Q: The target is the helicase C-terminal domain of Schizosaccharomyces pombe pre-mRNA-splicing factor brr2: SLKNFISQRKSTIVFTPDRKVAKQLAFDLVTFSMADEDEYLFSLMENEAFNKVEDAALQQSLKHGIAYISEITSSNDQNIVQYLYRHGLIKVLIASRDVIYSLKAKSNAVIVMGTQYYDGKEHRYIDYPISELLQMLGFTASIGSSELSQVILMTVTTKKEYYKKFLNEPLPMESHLQVWLHDAF

The starting design is a 68-residue minibinder: DDDDDLKIFILTFDIDKNGNYKLTERTLTPKELAKEAGLDFDFDDDDDDDEKKLLKIRLAILNIPFKN

Predicted complex (target, then binder):
């Protein structure tokens, strides 16, 4: 069942297009988790840092091992979430696209949940810039780690050919990736 | 969904400790995705489409086992 897969996996980082999707996904996952009655998702309630979370909705999600952060998350709450994550007390960390340059977490399991965001100014879905996608891929604990890392990039079929071209280009090592992005622009 | 643009394209990067990687590409329908995740989701027309379908897809993605 769902709870068995989540409980057997080390912490997972999930990227979403915006803060609304991140919060909605977190609470949908909480609801789905409660239907399975997975007690392993309730391990946080006696932690001193957990009790200092300011956002009540975030604190409620954290009771189930599920966190979400975005640019509107207070510095206090972001620090607590990253602390809990580093100490293995969060199973799923959902981060909006807005925080990809400030987030300080790594994982052997990264999921990019969609590759487009809606631009209200132009009323269109816009592809993530390649630099942002590569930043999200860089959250893997790949070099120097004793474990394999996996990244799942989820997108819709209309972008299949675009991302297949991306597959056919060599991906540099982590340090080469940073240099490549700087030089290309 | 009725159209090809509702198939889910998944790229999996398996990265070893030396930084070498293996890329695997898959294209899945929502039903195939749910089956792989071990979820018995109904994607038939009896369900509301847009938001409920997206929820099921997102939950299924979160439940795909990482094999290594």
């Amino acid at each position: 069942s769902l709870k068995n897969f989540i409980s057997q996996r080390k912490s997972t980082i999930v990227f979403t297009p915006d803060r609304k999707v991140a919060k909605q996904l977190a609470f949908d996952l909480v609801t789905f988790s409660m239907a399975d009655e997975d007690e392993y998702l309730f391990s946080l309630m006696e932690n001193e840092a957990f009790n200092k979370v300011e956002d009540a909705a975030l604190q409620q999600s954290l009771k189930h091992g599920i966190a979400y952060i975005s640019e509107i998350t207070s510095s206090n709450d972001q620090n607590i979430v990253q602390y809990l994550y580093r100490h293995g007390l969060i199973k799923v960390l959902i981060a909006s696209r807005d925080v990809i340059y400030s987030l300080k977490a790594k994982s052997n399991a990264v999921i990019v949940m969609g590759t487009q965001y809606y631009d209200g100014k132009e009323h269109r879905y816009i592809d993530y810039p390649i630099s942002e996608l590569l930043q999200m891929l860089g959250f893997t604990a790949s070099i120097g780690s004793s474990e394999l890392s996996q990244v799942i990039l989820m997108t819709v079929t209309t972008k299949k050919e675009y991302y297949k071209k991306f597959l056919n280009e060599p991906l540099p090592m982590e340090s080469h990736l940073q240099v490549w992005l700087h030089d290309a622009f | 969904d009725d159209d090809d643009d509702l198939k889910i394209f998944i790229l999996t990067f398996d990265i070893d400790k030396n930084g070498n990687y293996k890329l695997t590409e898959r294209t899945l329908t929502p039903k195939e995705l749910a089956k792989e995740a071990g979820l018995d989701f109904d994607f038939d027309d009896d369900d509301d489409d847009d938001e409920k379908k997206l929820l099921k897809i997102r939950l299924a993605i979160l439940n795909i086992p990482f094999k290594n």

A: All structures and outcomes here are computed predictions, not measurements.

Q: Does T27S weaken the interaction with the target?

A: No, the predicted interaction is essentially unaffected, so the starting design remains the current lead. Thr27, on the binder's second strand, hydrogen-bonds to target Lys160. Serine makes no steady contact, suggesting that this bond is dispensable.

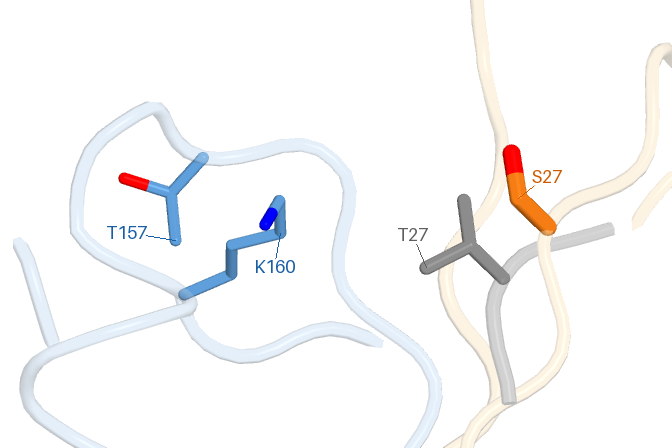
T27S near target Thr157 and Lys160, with the old side chain gray, the new one orange and target residues blue. Dashes in these pictures mark polar contacts in a single prediction; the discussion ignores those that don't recur across predictions.

Q: Is the D5T, I8K, L39A and L55F variant an improvement or a regression?

A: A predicted regression, and it is dropped. In the current lead, binder Leu39 rests on target Leu2 and binder Leu55 on target Asp28, while the binder's Ile8 and Asp5 make little or no contact. The variant cannot be placed reliably, leaving the cause unclear.

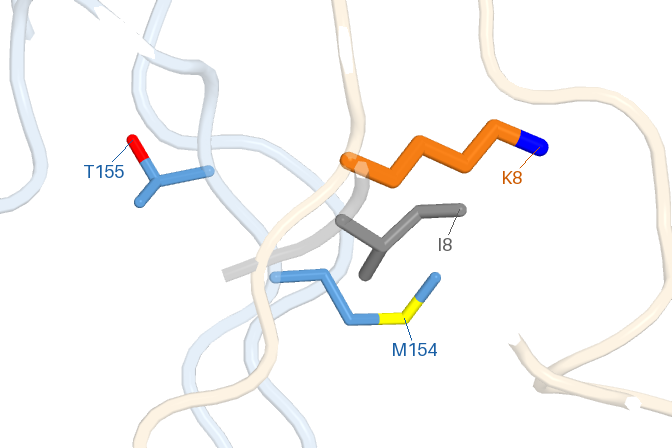
I8K beside target Met154 and Thr155.

Q: Are D5F, L11E, L39V and R58E tolerated together without loss of affinity?

A: No, predicted affinity falls sharply, and the binder's placement becomes uncertain. Binder Leu11 normally lies against target Leu153 and Leu167, and binder Arg58 against target Leu25 and Met113. Glutamates may suit these greasy surfaces poorly, but no mutation can be singled out.

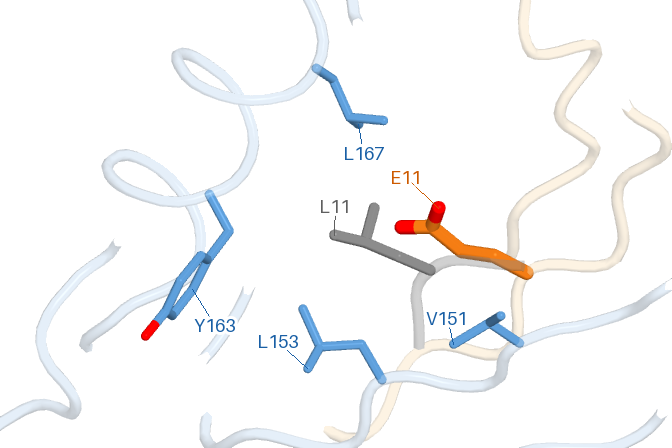
L11E laid onto the earlier pose, near target Val151, Leu153, Tyr163 and Leu167.

Q: How does D14N change affinity?

A: Probably not at all, by the prediction, and it is not kept. Aspartate and asparagine both hydrogen-bond to target Gln150 from the binder's first strand, so the charge seems unnecessary.

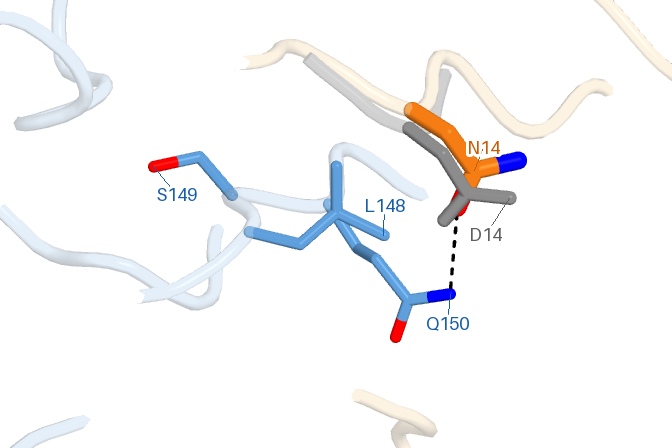
D14N beside target Leu148, Ser149 and Gln150.

Q: What does K17Q do to the interaction?

A: Nothing notable; the modelled interaction holds and the current lead stays. Either side chain, in a binder loop, only grazes the target loop around Gly144 and Ser145.

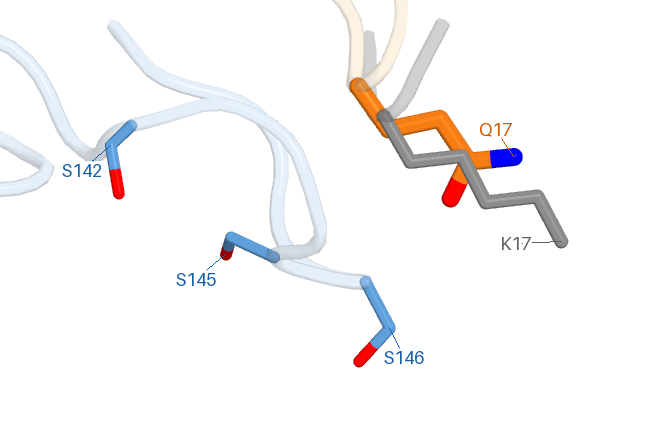
K17Q near target Ser142, Ser145 and Ser146.

Q: Does K7I weaken the interaction?

A: No, the predicted interaction tightens greatly, and this becomes the current lead. On the binder's first strand, Lys7 only brushes target Thr155, Val156 and Thr157. Isoleucine nestles against these and Lys160, and forms a backbone hydrogen bond with Thr155.

The pose shifts too: binder Phe9 switches its backbone pairing from target Thr155 to Leu153, and binder Asp5 pairs with target Thr157. Isoleucine is hydrophobic and beta-branched, a shape that favors strands, so it plausibly stabilizes this new alignment.

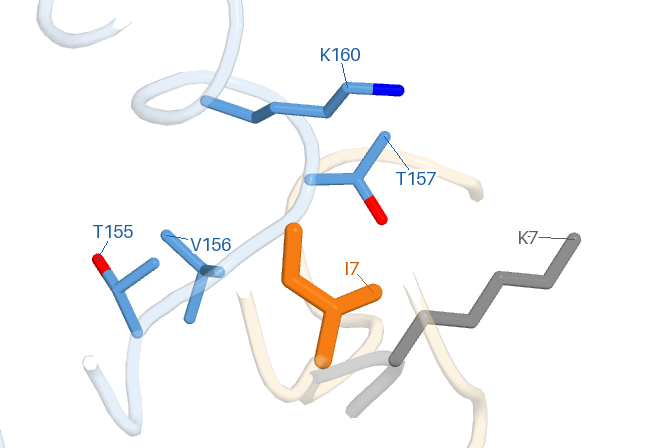
K7I, with the old binder laid onto the variant's pose, near target Thr155, Val156, Thr157 and Lys160.

Q: Is adding F9D, I15L, R58V and I64E an improvement or a regression?

A: A large predicted regression. Binder Phe9 pairs with target Leu153 and lies along Lys160 and Lys164, whereas aspartate scarcely reaches Leu153. In the shifted pose, binder Leu15 has no steady contact, though Val58 and Glu64 still touch the target. Losing the aromatic ring is a plausible cause, but this round does not isolate it.

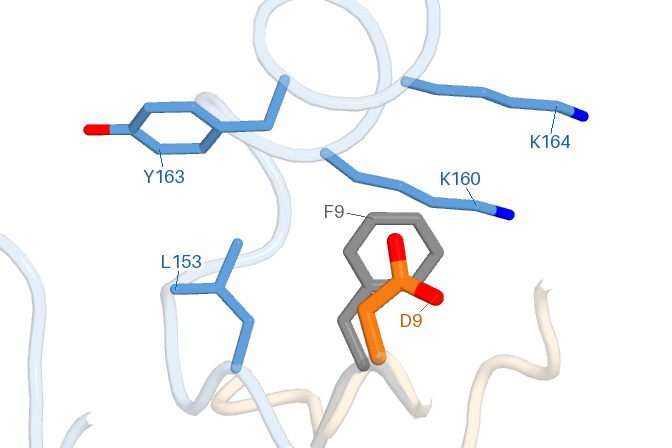
F9D near target Leu153, Lys160, Tyr163 and Lys164.

Q: Is L23Y tolerated without loss of affinity?

A: Yes, with predicted affinity unchanged, so the current lead stands. Leu23, on the binder's second strand, skims target Asn168. Tyrosine adds packing and a hydrogen bond there, perhaps only replacing bonds to water.

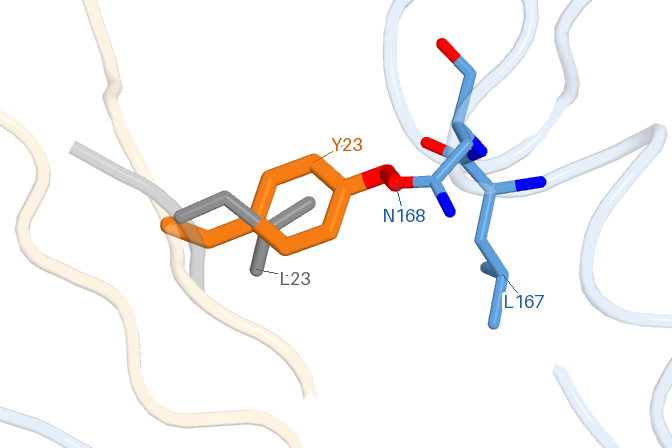
L23Y beside target Leu167 and Asn168.

Q: How do I8L, L11D, L23I and E25Y together change affinity?

A: They are predicted to lower it greatly. Binder Tyr25 cannot make the salt bridge that Glu25 forms with target Lys164. Binder Asp11 keeps the backbone bond to target Val151 but loses leucine's contact with target Leu167. Binder Asp5 also loses its pairing with target Thr157. Any of these losses could contribute.

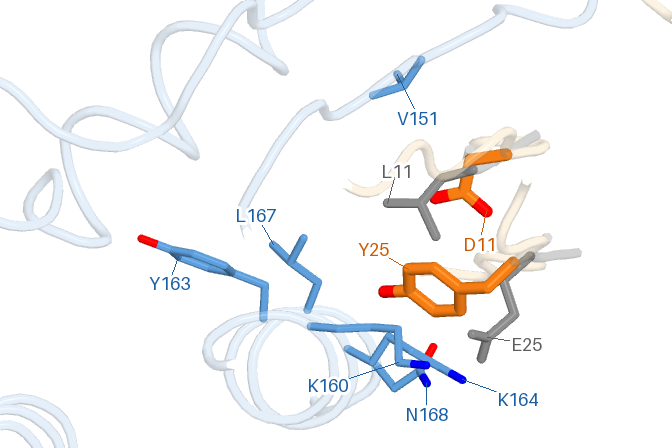
E25Y and L11D near target Val151, Lys164, Leu167 and Asn168.

Q: Say what F13L, L39F, P65H and F66Y do to the interaction.

A: They loosen it in the prediction. The ring of binder Phe13 sits against target Thr140, Ser149, Val151 and Leu181, packing that leucine gives up. The pose shifts, with binder Phe39 reaching target Phe32, and binder His65 and Tyr66 hydrogen-bonding to target Thr12. These new contacts apparently do not compensate.

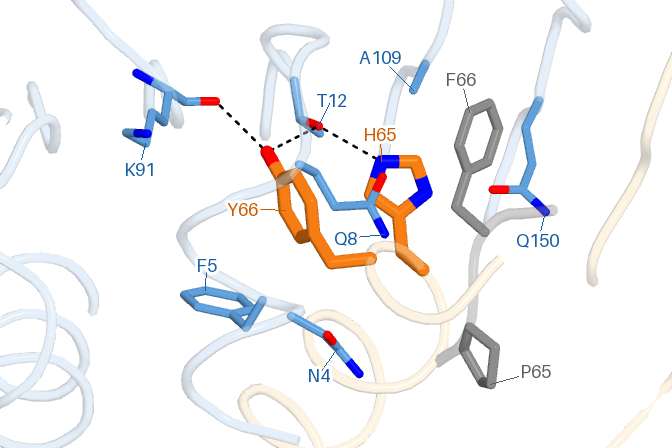
F66Y and P65H, with the old binder laid onto the variant's pose, near target Phe5, Thr12, Lys91 and Gln150.

Q: Does I61F weaken the interaction?

A: Yes, it greatly weakens the predicted interaction. Ile61, on the binder's second helix, fits a hydrophobic patch of target Ile111, Met113, Ile152 and Met154. Phenylalanine loses Met154, and neighboring binder Leu62 loses target Met113. The ring is probably too bulky or too flat for this site.

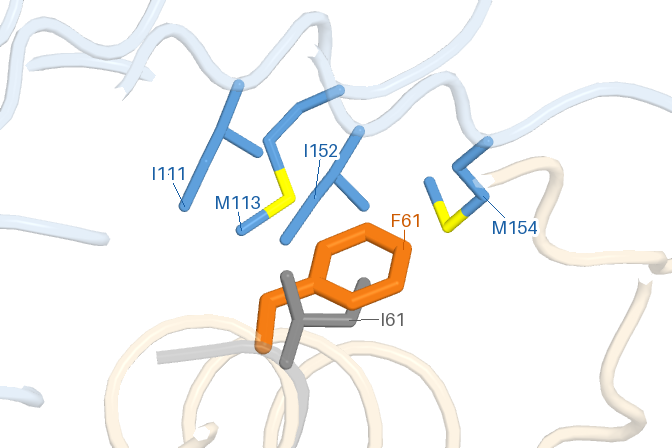
I61F against target Ile111, Met113, Ile152 and Met154.

Q: For binding, is I7A an improvement or a regression?

A: A computed regression. Alanine retains the backbone bond to target Thr155 and contact with Lys160, but not isoleucine's packing against Thr155, Val156 and Thr157. This suggests that the side chain matters beyond strand pairing alone.

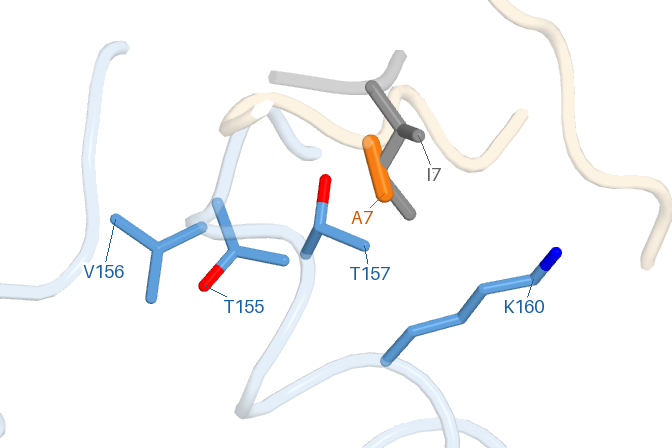
I7A beside target Thr155, Val156, Thr157 and Lys160.

Q: Is I64E tolerated on its own?

A: Yes, expected affinity is unchanged, and the current lead stays. On the binder's second helix, Ile64 makes a backbone hydrogen bond to target Arg9; glutamate instead leans on target Ile152. The earlier loss with F9D, I15L and R58V is therefore unlikely to stem from I64E alone.

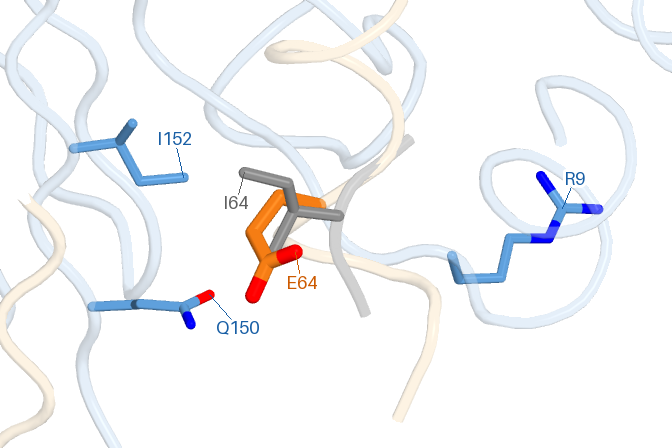
I64E near target Arg9, Gln150 and Ile152.

Q: How do L11D, D14N, N63M and F66L change affinity?

A: They are predicted to raise it, and all four join K7I in the current lead. Binder Met63 meets target Phe32, a suitable partner for a flexible nonpolar side chain, whereas asparagine touches target Phe5. Binder Leu66 gives up phenylalanine's packing, while neighboring Pro65 settles onto target Ala109, Ile111 and Ile152.

Binder Asp11 keeps its backbone bond to target Val151, and binder Asn14 stays against target Leu148. Repacking around the helix end may explain the gain, but the credit belongs to the set.

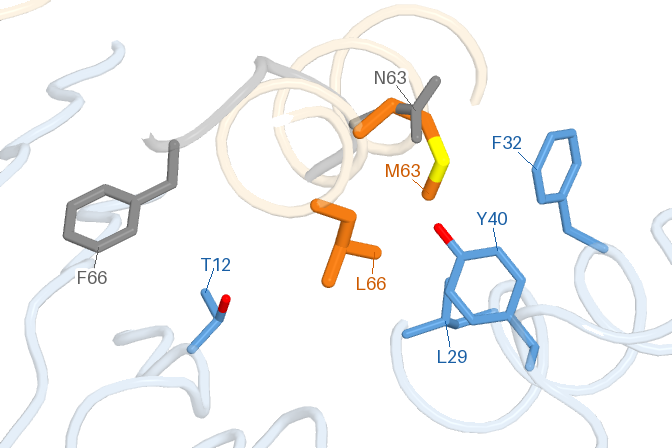
F66L and N63M, with the old binder laid onto the variant's pose, near target Thr12, Leu29, Phe32 and Tyr40.

Q: What does Y21W do to the interaction?

A: It loosens the modelled interaction. Both rings reach target Pro170 from the binder's second strand, so that contact does not explain it. The effect may be indirect, as binder Ile7 loses target Thr157 and binder Met63 leaves target Phe32.

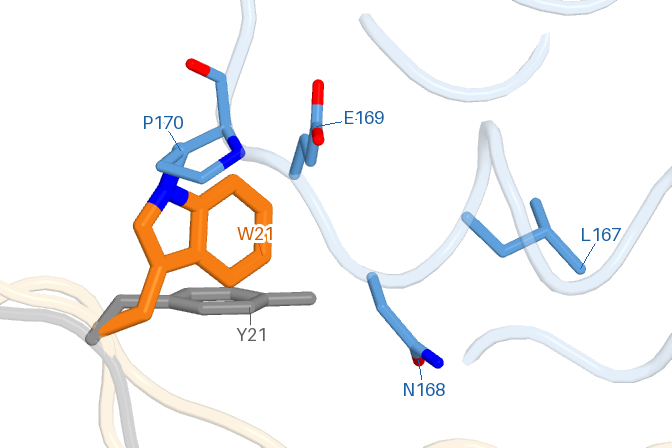
Y21W near target Leu167, Asn168, Glu169 and Pro170.

Q: Do D4H, F13I, N14V and Y21R weaken the interaction?

A: Yes, predicted binding is weaker. Binder Ile13 keeps the backbone bond to target Ser149 but loses the ring's packing, and binder Arg21 lets go of target Pro170. Contacts at binder positions 4 and 14 change little. The lost aromatic rings are the likelier causes, though neither is isolated.

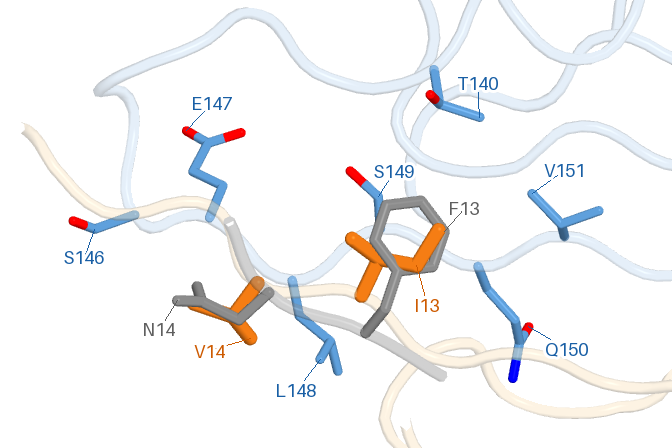
F13I and N14V near target Thr140, Leu148, Ser149 and Val151.

Q: Is T12I tolerated without loss of affinity?

A: No, much of the predicted affinity is lost. Thr12, on the binder's first strand, touches target Leu148, while isoleucine contacts target Ile152 in a shifted pose. Binder Asp5 and Ile7 lose their backbone bonds to target Thr157 and Thr155. The greasier side chain may favor a competing strand alignment.

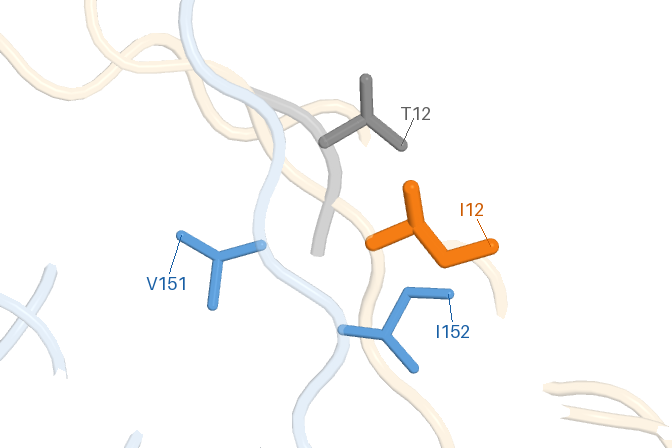
T12I, with the old binder laid onto the variant's pose, near target Val151 and Ile152.

Q: Which design is best overall?

A: The one carrying K7I, L11D, D14N, N63M and F66L, predicted to bind far better than the start and with a confidently modelled interface: DDDDDLIIFIDTFNIDKNGNYKLTERTLTPKELAKEAGLDFDFDDDDDDDEKKLLKIRLAILMIPLKN

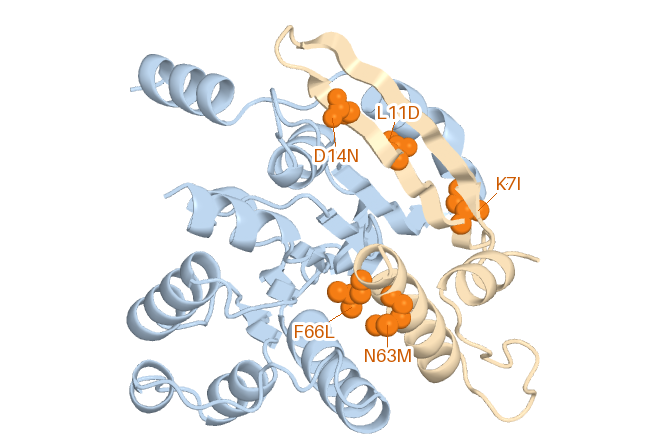
The whole final complex, with the target pale blue, the binder pale orange and side chains that differ from the start as orange spheres.

Q: What does this target want from a binder?

A: The predictions favor a strand that pairs with the target's own, with binder positions 5, 7, 9, 11 and 13 bonding to the backbone of target Thr157, Thr155, Leu153, Val151 and Ser149. Isoleucine at 7 has the clearest support, outperforming lysine and alanine. Phenylalanines at 9 and 13, and binder Glu25 opposite target Lys164, look worth keeping, though that evidence comes from combined mutations.

They also favor a helix that covers the target's hydrophobic surface: binder Ile61 and Pro65 against target Ile111 and Ile152, binder Leu62 against target Leu25 and Leu29, and binder Leu59 and Met63 against target Phe32.

Binder positions 14, 17, 23, 27 and 64 each accept a substitution with little predicted effect. The changes to avoid are phenylalanine at 61, tryptophan at 21 and isoleucine at 12. Added bulk or hydrophobicity seems to help only where it fits the surface and supports the strand pairing.